Engineer: The target is the ricin B lectin domain-containing protein from Jaapia argillacea MUCL 33604.

Target sequence: MSNVTGKLQSGTYRIKNVDSGAFATLPDANTGSAVIASKDTDNDDTKWNITLLSSDKYLVANYVFANYAYVGAAPSSGDRVAARSDQYQWVIKETSTKGQYLIYPNNNDSLFWGLVSGTDKTAVKLDSAANDKDKWNFIRAQA

Starting nanobody, numbered sequentially along the chain: EVQLVESGGGLVQAGGSLRLSCVASGITISKDAMAWYRQPPGNERDWVATISKSFTRYADSVKGRFTVSRDNAKNTLYLQMNSLEPEDTATYYCWDANNNIWGQGTLVTVSS

Modelled complex:
Amino acid sequence: MSNVTGKLQSGTYRIKNVDSGAFATLPDANTGSAVIASKDTDNDDTKWNITLLSSDKYLVANYVFANYAYVGAAPSSGDRVAARSDQYQWVIKETSTKGQYLIYPNNNDSLFWGLVSGTDKTAVKLDSAANDKDKWNFIRAQA
Amino acid sequence: EVQLVESGGGLVQAGGSLRLSCVASGITISKDAMAWYRQPPGNERDWVATISKSFTRYADSVKGRFTVSRDNAKNTLYLQMNSLEPEDTATYYCWDANNNIWGQGTLVTVSS
Repeated sequence: MSNVTGKLQSGTYRIKNVDSGAFATLPDANTGSAVIASKDTDNDDTKWNITLLSSDKYLVANYVFANYAYVGAAPSSGDRVAARSDQYQWVIKETSTKGQYLIYPNNNDSLFWGLVSGTDKTAVKLDSAANDKDKWNFIRAQA
Repeated sequence: EVQLVESGGGLVQAGGSLRLSCVASGITISKDAMAWYRQPPGNERDWVATISKSFTRYADSVKGRFTVSRDNAKNTLYLQMNSLEPEDTATYYCWDANNNIWGQGTLVTVSS
């Protein structure tokens, strides 16, 4: 599997943290469950359906659970990225390093999806830094 | 055209059992991630169970009582519901993740 580059297109992807190599996943379809780290490379719950909208924003839906990655209207540093049935529009933008992306709230360009450790079940949280722990590779996955 | 049609709902006494069916057409479900959801009267739709090629998972409220399965020859997803409680009263929906298609629902009413 190879990392995509360029403007991210609609499709099914695994989302891998640059620092740890862990994948973003959901553990279930419960409202409020955190997006968490998983090192499992074969599970369908590490797949995400990503939809590029005409607004140039993205919906990030888990492939096997009918929930979107979501934060509230007033995101703050340290907030968990959580699952909701409500849509949330994210900004996903490639950095100066090809194949590496930042994912951030549509109303705050200074907070990013971050993962402090790749240990299984570590929650993805909004982080004010933009280092390798806050950067992600997108890898096309079979739908 | 992908279609999902649920059936098997009805009125049942608490402690009873029902088996719901979701017949798929236009796709072969053996490879799809599929799920059951339910919507209690006056409430939001709740997740019940998911089956994929790699796992089966259940909501905590139904673990040990409900079993999701599929019959590839019949292209049908099942939900076996045992030890039913009044709180299980809801319209049950089948969902196909690959196509993001929902069925029309089948009503389950569990009386005390």

All structures and outcomes here are computed rather than measured, and real binding may differ.

The first replacement is S52Y, in the binder's CDR2. The serine sits against target D44 and hydrogen-bonds to it. How does this mutant fare against the starting sequence?

Analyst: It is predicted to fare far worse, with no reliable bound arrangement. Tyrosine may be too bulky for this close polar contact. The start remains the parent sequence.

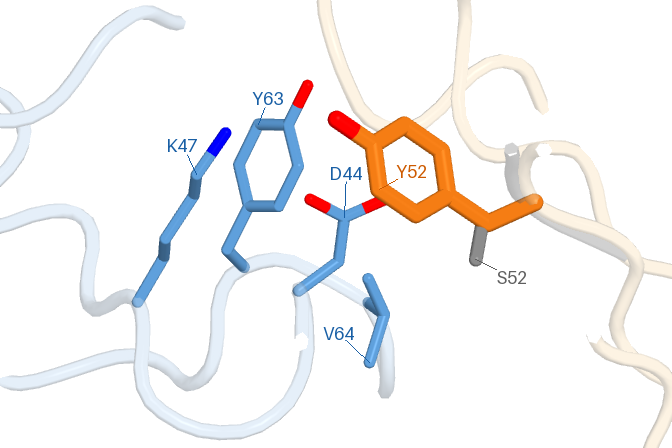
S52Y overlaid on the earlier design's pose, with the old side chain gray, the new one orange, and target D44, K47, Y63 and V64 blue. Each close-up shows one of several predicted models, with close polar atoms joined by dashes; the discussion ignores those that don't recur across predictions.

Engineer: R57L replaces a CDR2 arginine that forms a salt bridge with target D45 and a hydrogen bond with the target's P27 backbone. Does it make a better or worse binder?

Analyst: A far worse one in the prediction, which cannot place it with confidence. Leucine can supply neither interaction, which probably explains the drop.

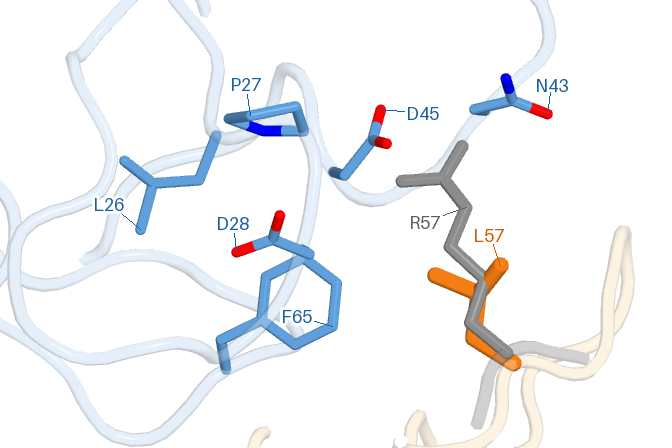
R57L beside target P27, D45 and F65.

Engineer: N100R changes a CDR3 residue with no consistent target contact. Is it a gain, a loss or neutral for binding?

Analyst: A predicted gain, and it becomes the parent sequence. R100 hydrogen-bonds to the backbone of target N62, while binder A33 and A97 settle against target Y63. The longer side chain seems to reach an anchor that asparagine misses.

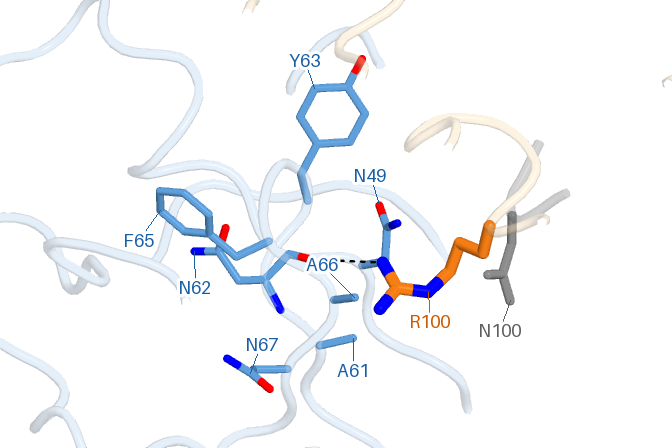
N100R near target N62 and Y63.

Engineer: A97L enlarges the CDR3 alanine now resting on target Y63. How does it compare with the parent sequence?

Analyst: It is expected to do far worse, and no dependable complex emerges. There may be too little room for leucine beside that ring.

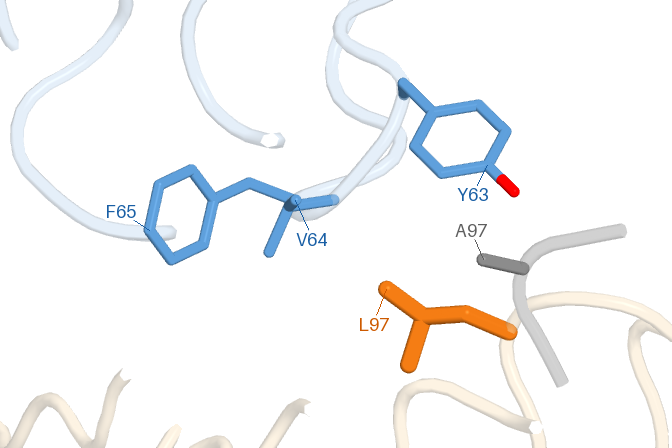
A97L beside target Y63, V64 and F65.

Engineer: Next is A33G/F55L/R57K/N99T. A33 in CDR1 touches target Y63 and V64, and F55 in CDR2 touches target D44, D45, V64 and F65. R57 engages target P27, D45 and F65, while N99 in CDR3 has no stable partner. Better or worse?

Analyst: Better, as modelled, so all four enter the parent sequence. K57 keeps the P27 hydrogen bond and D45 salt bridge, L55 rests only on D45, G33 grazes its former partners, and T99 stays free. Binder S54 gains contact with target N43, while binder N98 loses target Y63. These mostly reduced contacts don't explain the improvement, and no single replacement can take credit.

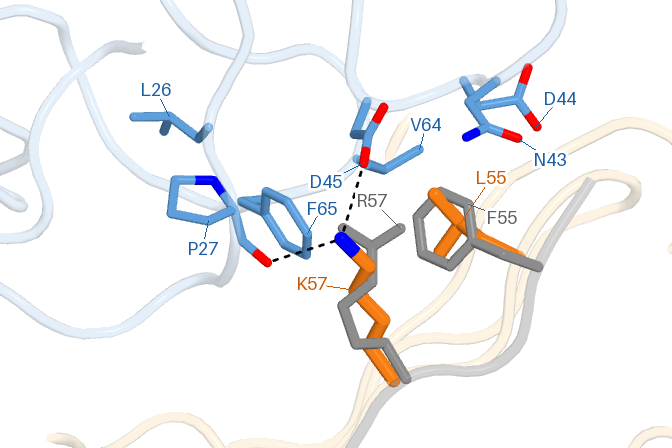
R57K and F55L near target P27, D44, D45 and F65.

Engineer: In D32E/G33P/S52R/S54G, both original CDR1 residues brush target Y63, and G33 also brushes V64. Both CDR2 serines hydrogen-bond to target D44. Gain, loss or neutral?

Analyst: A computed loss. R52 forms a salt bridge with target D45 and P33 meets target V64, but E32 and G54 hold nothing steadily. Losing the serines' bonds may outweigh the new contacts, though the four effects are entangled.

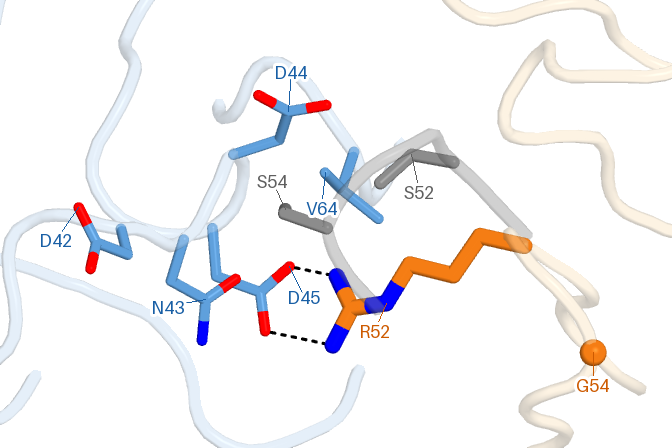
S52R and S54G near target N43, D44 and D45.

Engineer: S54G alone removes a side chain that lies against target N43 and bonds to D44. How does that fare?

Analyst: Worse, by prediction. G54 only skims N43. Binder K53 gains a salt bridge with target D42 and a backbone bond with D44, but these apparently cannot replace the serine's hydrogen bonds.

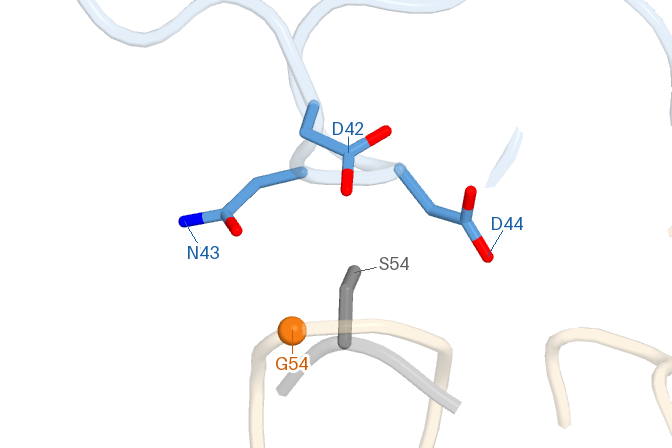
S54G beside target D42, N43 and D44.

Engineer: S52R alone replaces the other serine bonded to target D44. Is the binder better or worse?

Analyst: It is modelled as worse. R52 leans on target V64, and binder S54 loses its hold on N43 and D44. A large residue at 52 seems to dislodge the nearby serine too.

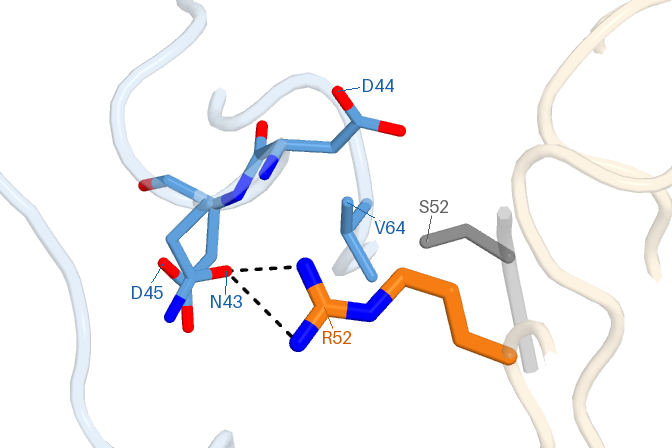
S52R near target D44, D45 and V64.

Engineer: Take K53R/K57R/T99N/R100K. K53 in CDR2 grazes target D44, K57 holds target P27 and D45, T99 is free, and R100 bonds to target N62. How would you label it?

Analyst: A large predicted loss, with no trustworthy placement to explain it. R57 and N99 appear in earlier parent sequences, so suspicion falls on K53R, R100K or the combination. Preserving charge is evidently not enough.

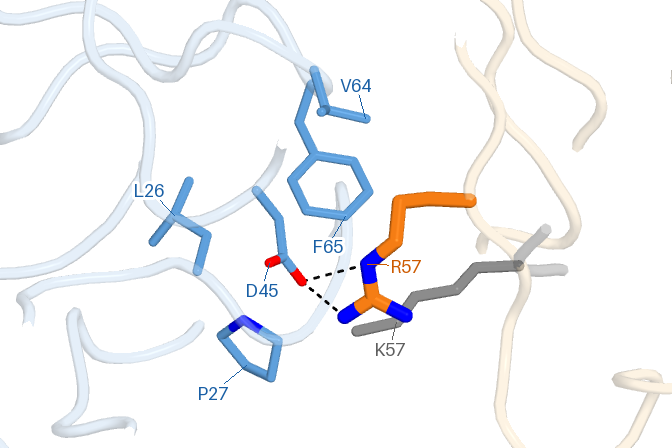
K57R near target P27, D45 and F65.

Engineer: S54Y puts a ring where serine meets target N43 and D44. How does it compare?

Analyst: It is expected to fare worse. Y54 makes only glancing contact with target D42, N43 and D44. Its hydroxyl probably sits too far out to reproduce serine's bonds.

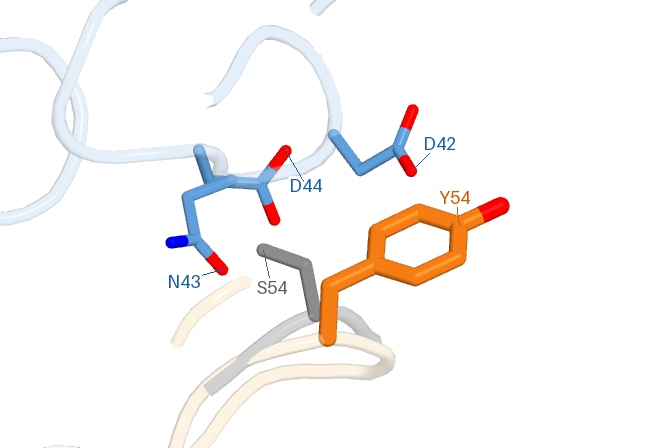
S54Y beside target D42, N43 and D44.

Engineer: K57W replaces the lysine linking target D45 and the P27 backbone. A better or worse binder?

Analyst: Far worse, as computed. W57 lies against target D45 and F65 but makes neither polar link, and binder S54 lets go of N43 and D44. Together with the leucine result, this suggests the site needs a positively charged hydrogen-bond donor.

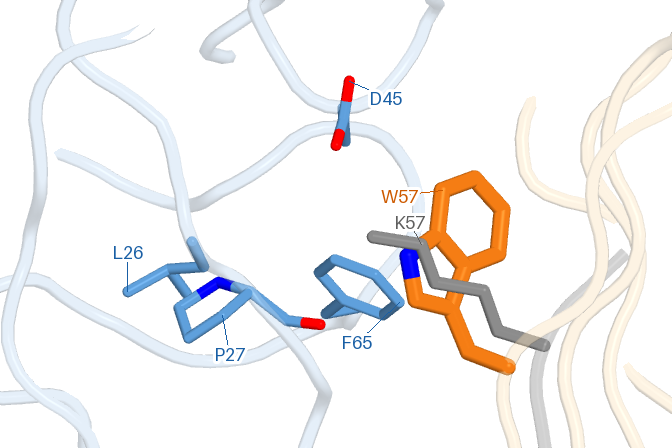
K57W among target L26, P27, D45 and F65.

Engineer: S52Y comes up on the current parent sequence, where serine still bonds to target D44. Gain, loss or neutral?

Analyst: A predicted loss. Y52 contacts target D44 and V64 and hydrogen-bonds to D45, but binder S54 loses its contacts. As with arginine, bulk here appears to cost more than it adds.

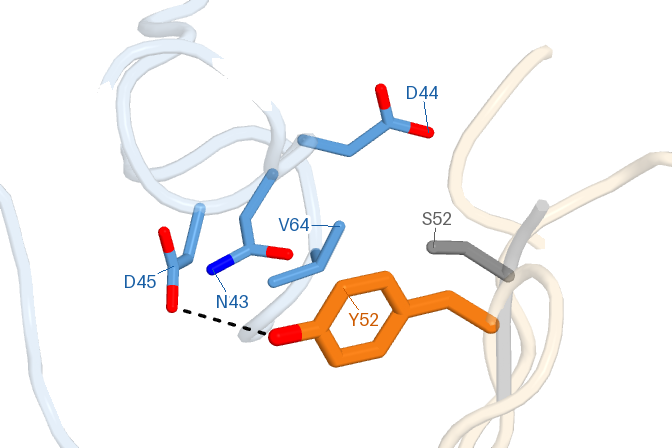
S52Y near target N43, D44, D45 and V64.

Engineer: T50S/S54G/L55I/K57R is all in CDR2. On the target, T50 touches V64 and F65, S54 holds N43 and D44, L55 meets D45, and K57 links P27 and D45. How does it fare?

Analyst: Worse, in the prediction. S50 adds a bond to the V64 backbone and R57 keeps lysine's links, but G54 disengages, I55 only brushes N43, and binder R100 loses target N62. S54G is unfavorable alone, so it plausibly contributes.

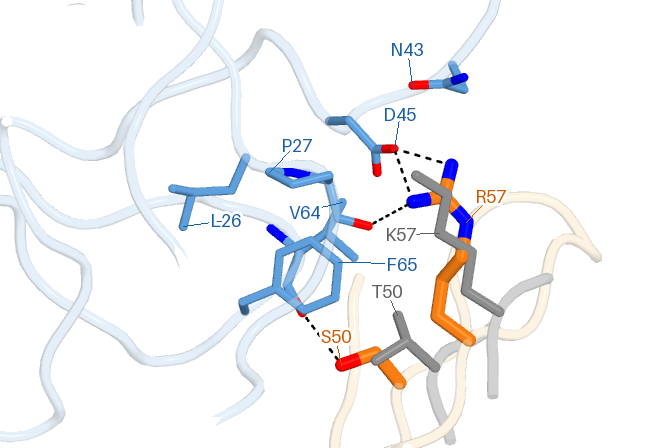
K57R and T50S near target P27, D45, V64 and F65.

Engineer: S54P puts proline in place of the serine bonded to target D44's side chain and backbone. Better or worse?

Analyst: Predicted binding is far worse. P54 still touches target N43, but the D44 bonds vanish. Proline has neither a hydroxyl nor a backbone NH to donate, and may also strain the loop.

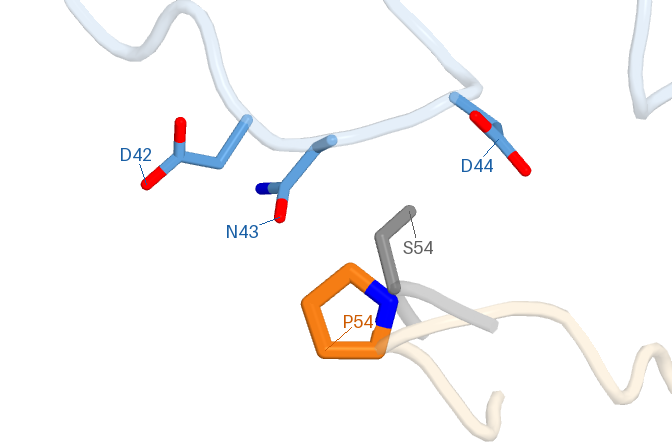
S54P beside target D42, N43 and D44.

Engineer: Consider L55V/A97T/N98E/R100Y. L55 touches target D45. In CDR3, A97 rests on target Y63, N98 grazes target Y63 and A143, and R100 bonds to target N62. Which label applies?

Analyst: A large modelled loss, without a credible bound position. Removing arginine's anchor or crowding position 97 could contribute, but neither is isolated here.

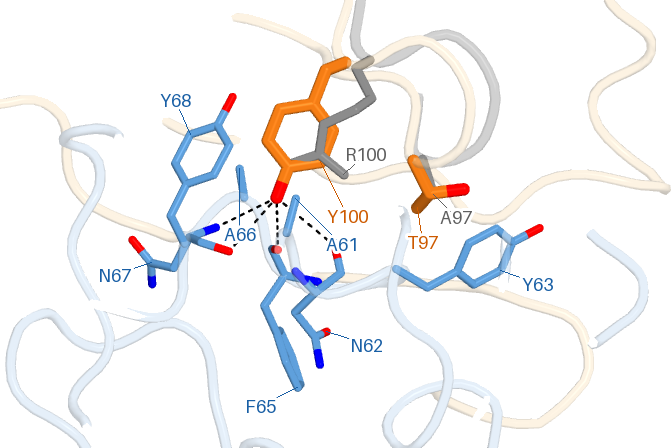
R100Y and A97T near target N62, Y63 and F65.

Engineer: D32R reverses the charge of a CDR1 residue that lightly touches target Y63. How does it fare?

Analyst: It is predicted to fare better and joins the parent sequence. R32 itself still only brushes Y63, but the binder's G33 backbone now hydrogen-bonds to that tyrosine, and binder N98 regains its bond and packing there. The benefit looks indirect, perhaps through loop positioning or a better charge match with this acidic surface.

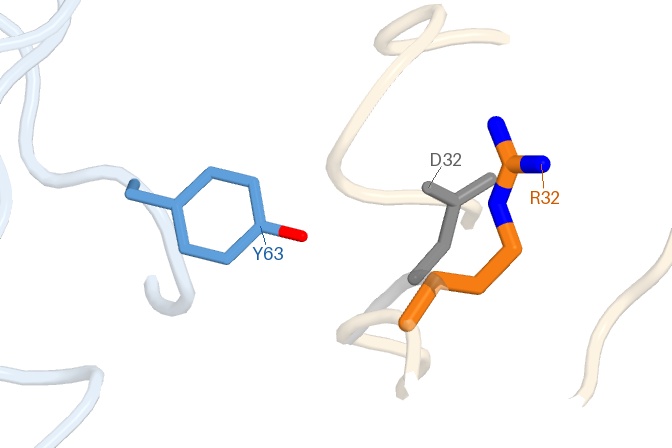
D32R beside target Y63.

Engineer: In R32I/S54H/L55F/A97G, the original R32 grazes target Y63 and A97 rests on it. S54 hydrogen-bonds to target N43 and D44, and L55 meets target D45. Better or worse?

Analyst: Far worse, as modelled. F55 spreads over target N43, D44, D45 and V64, and the G97 backbone bonds to target N49. However, H54 shifts to target D42 and binder G33 loses its Y63 bond. The missing serine network is a likely contributor.

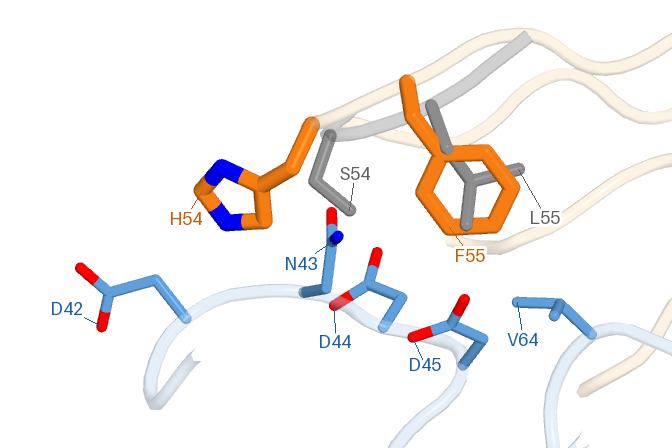
L55F and S54H near target D42, N43, D44, D45 and V64.

Engineer: R32F/S54R/A97G/N98V changes that same serine and three residues around target Y63, including N98, which hydrogen-bonds to it. Gain, loss or neutral?

Analyst: A large computed loss. On the target, F32 touches A143, R54 touches D42, the G97 backbone bonds to N49, and V98 meets Y63 without a hydrogen bond. The new contacts probably fail to repay the lost polar ones, though the blame cannot be divided.

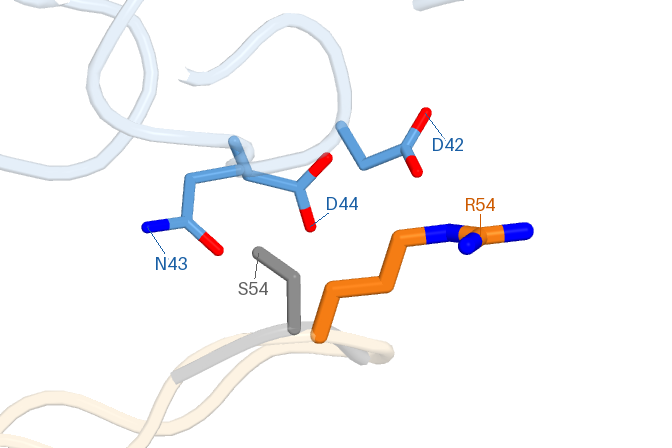
S54R beside target D42, N43 and D44.

Engineer: Which design comes out best overall?

Analyst: The one carrying D32R/A33G/F55L/R57K/N99T/N100R. It is predicted to be far better than the start, with a confidently modelled interface.

Final sequence: EVQLVESGGGLVQAGGSLRLSCVASGITISKRGMAWYRQPPGNERDWVATISKSLTKYADSVKGRFTVSRDNAKNTLYLQMNSLEPEDTATYYCWDANTRIWGQGTLVTVSS

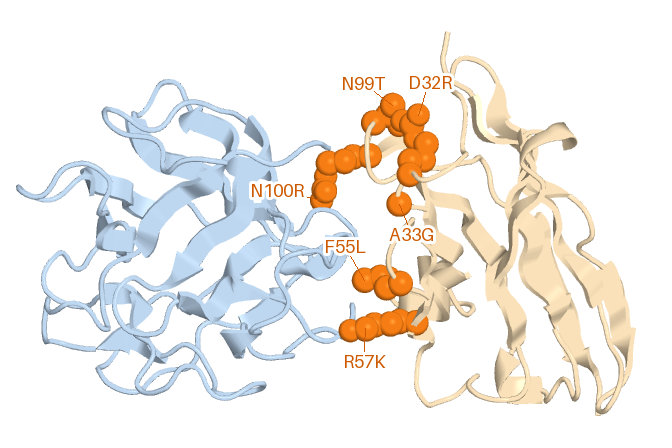
The final complex, with the target pale blue, the binder pale orange, and side chains that differ from the start as orange spheres.

Engineer: What does this target want from a binder?

Analyst: The predictions favor small hydrogen-bonding side chains facing target N43 and D44, supplied by binder S52 and S54. Every tested mutant changing either serine falls behind. Binder position 57 suits lysine or arginine, linking target D45 to the P27 backbone, with L55 alongside.

Around target Y63, they favor a small A97, hydrogen bonds from N98 and the G33 backbone, and arginine over aspartate at binder position 32. R100 adds an anchor on the target's N62 backbone. Binder Y37, W47, T50, W95 and W102 together cover target V64 to A66 and the D28 and A29 patch, although the aromatic positions are never varied.

The predictions argue against bulk at binder positions 52, 54 and 97, glycine or proline at 54, and hydrophobic residues at 57. Extra packing tends not to make up for losing the hydrogen bonds to target D44.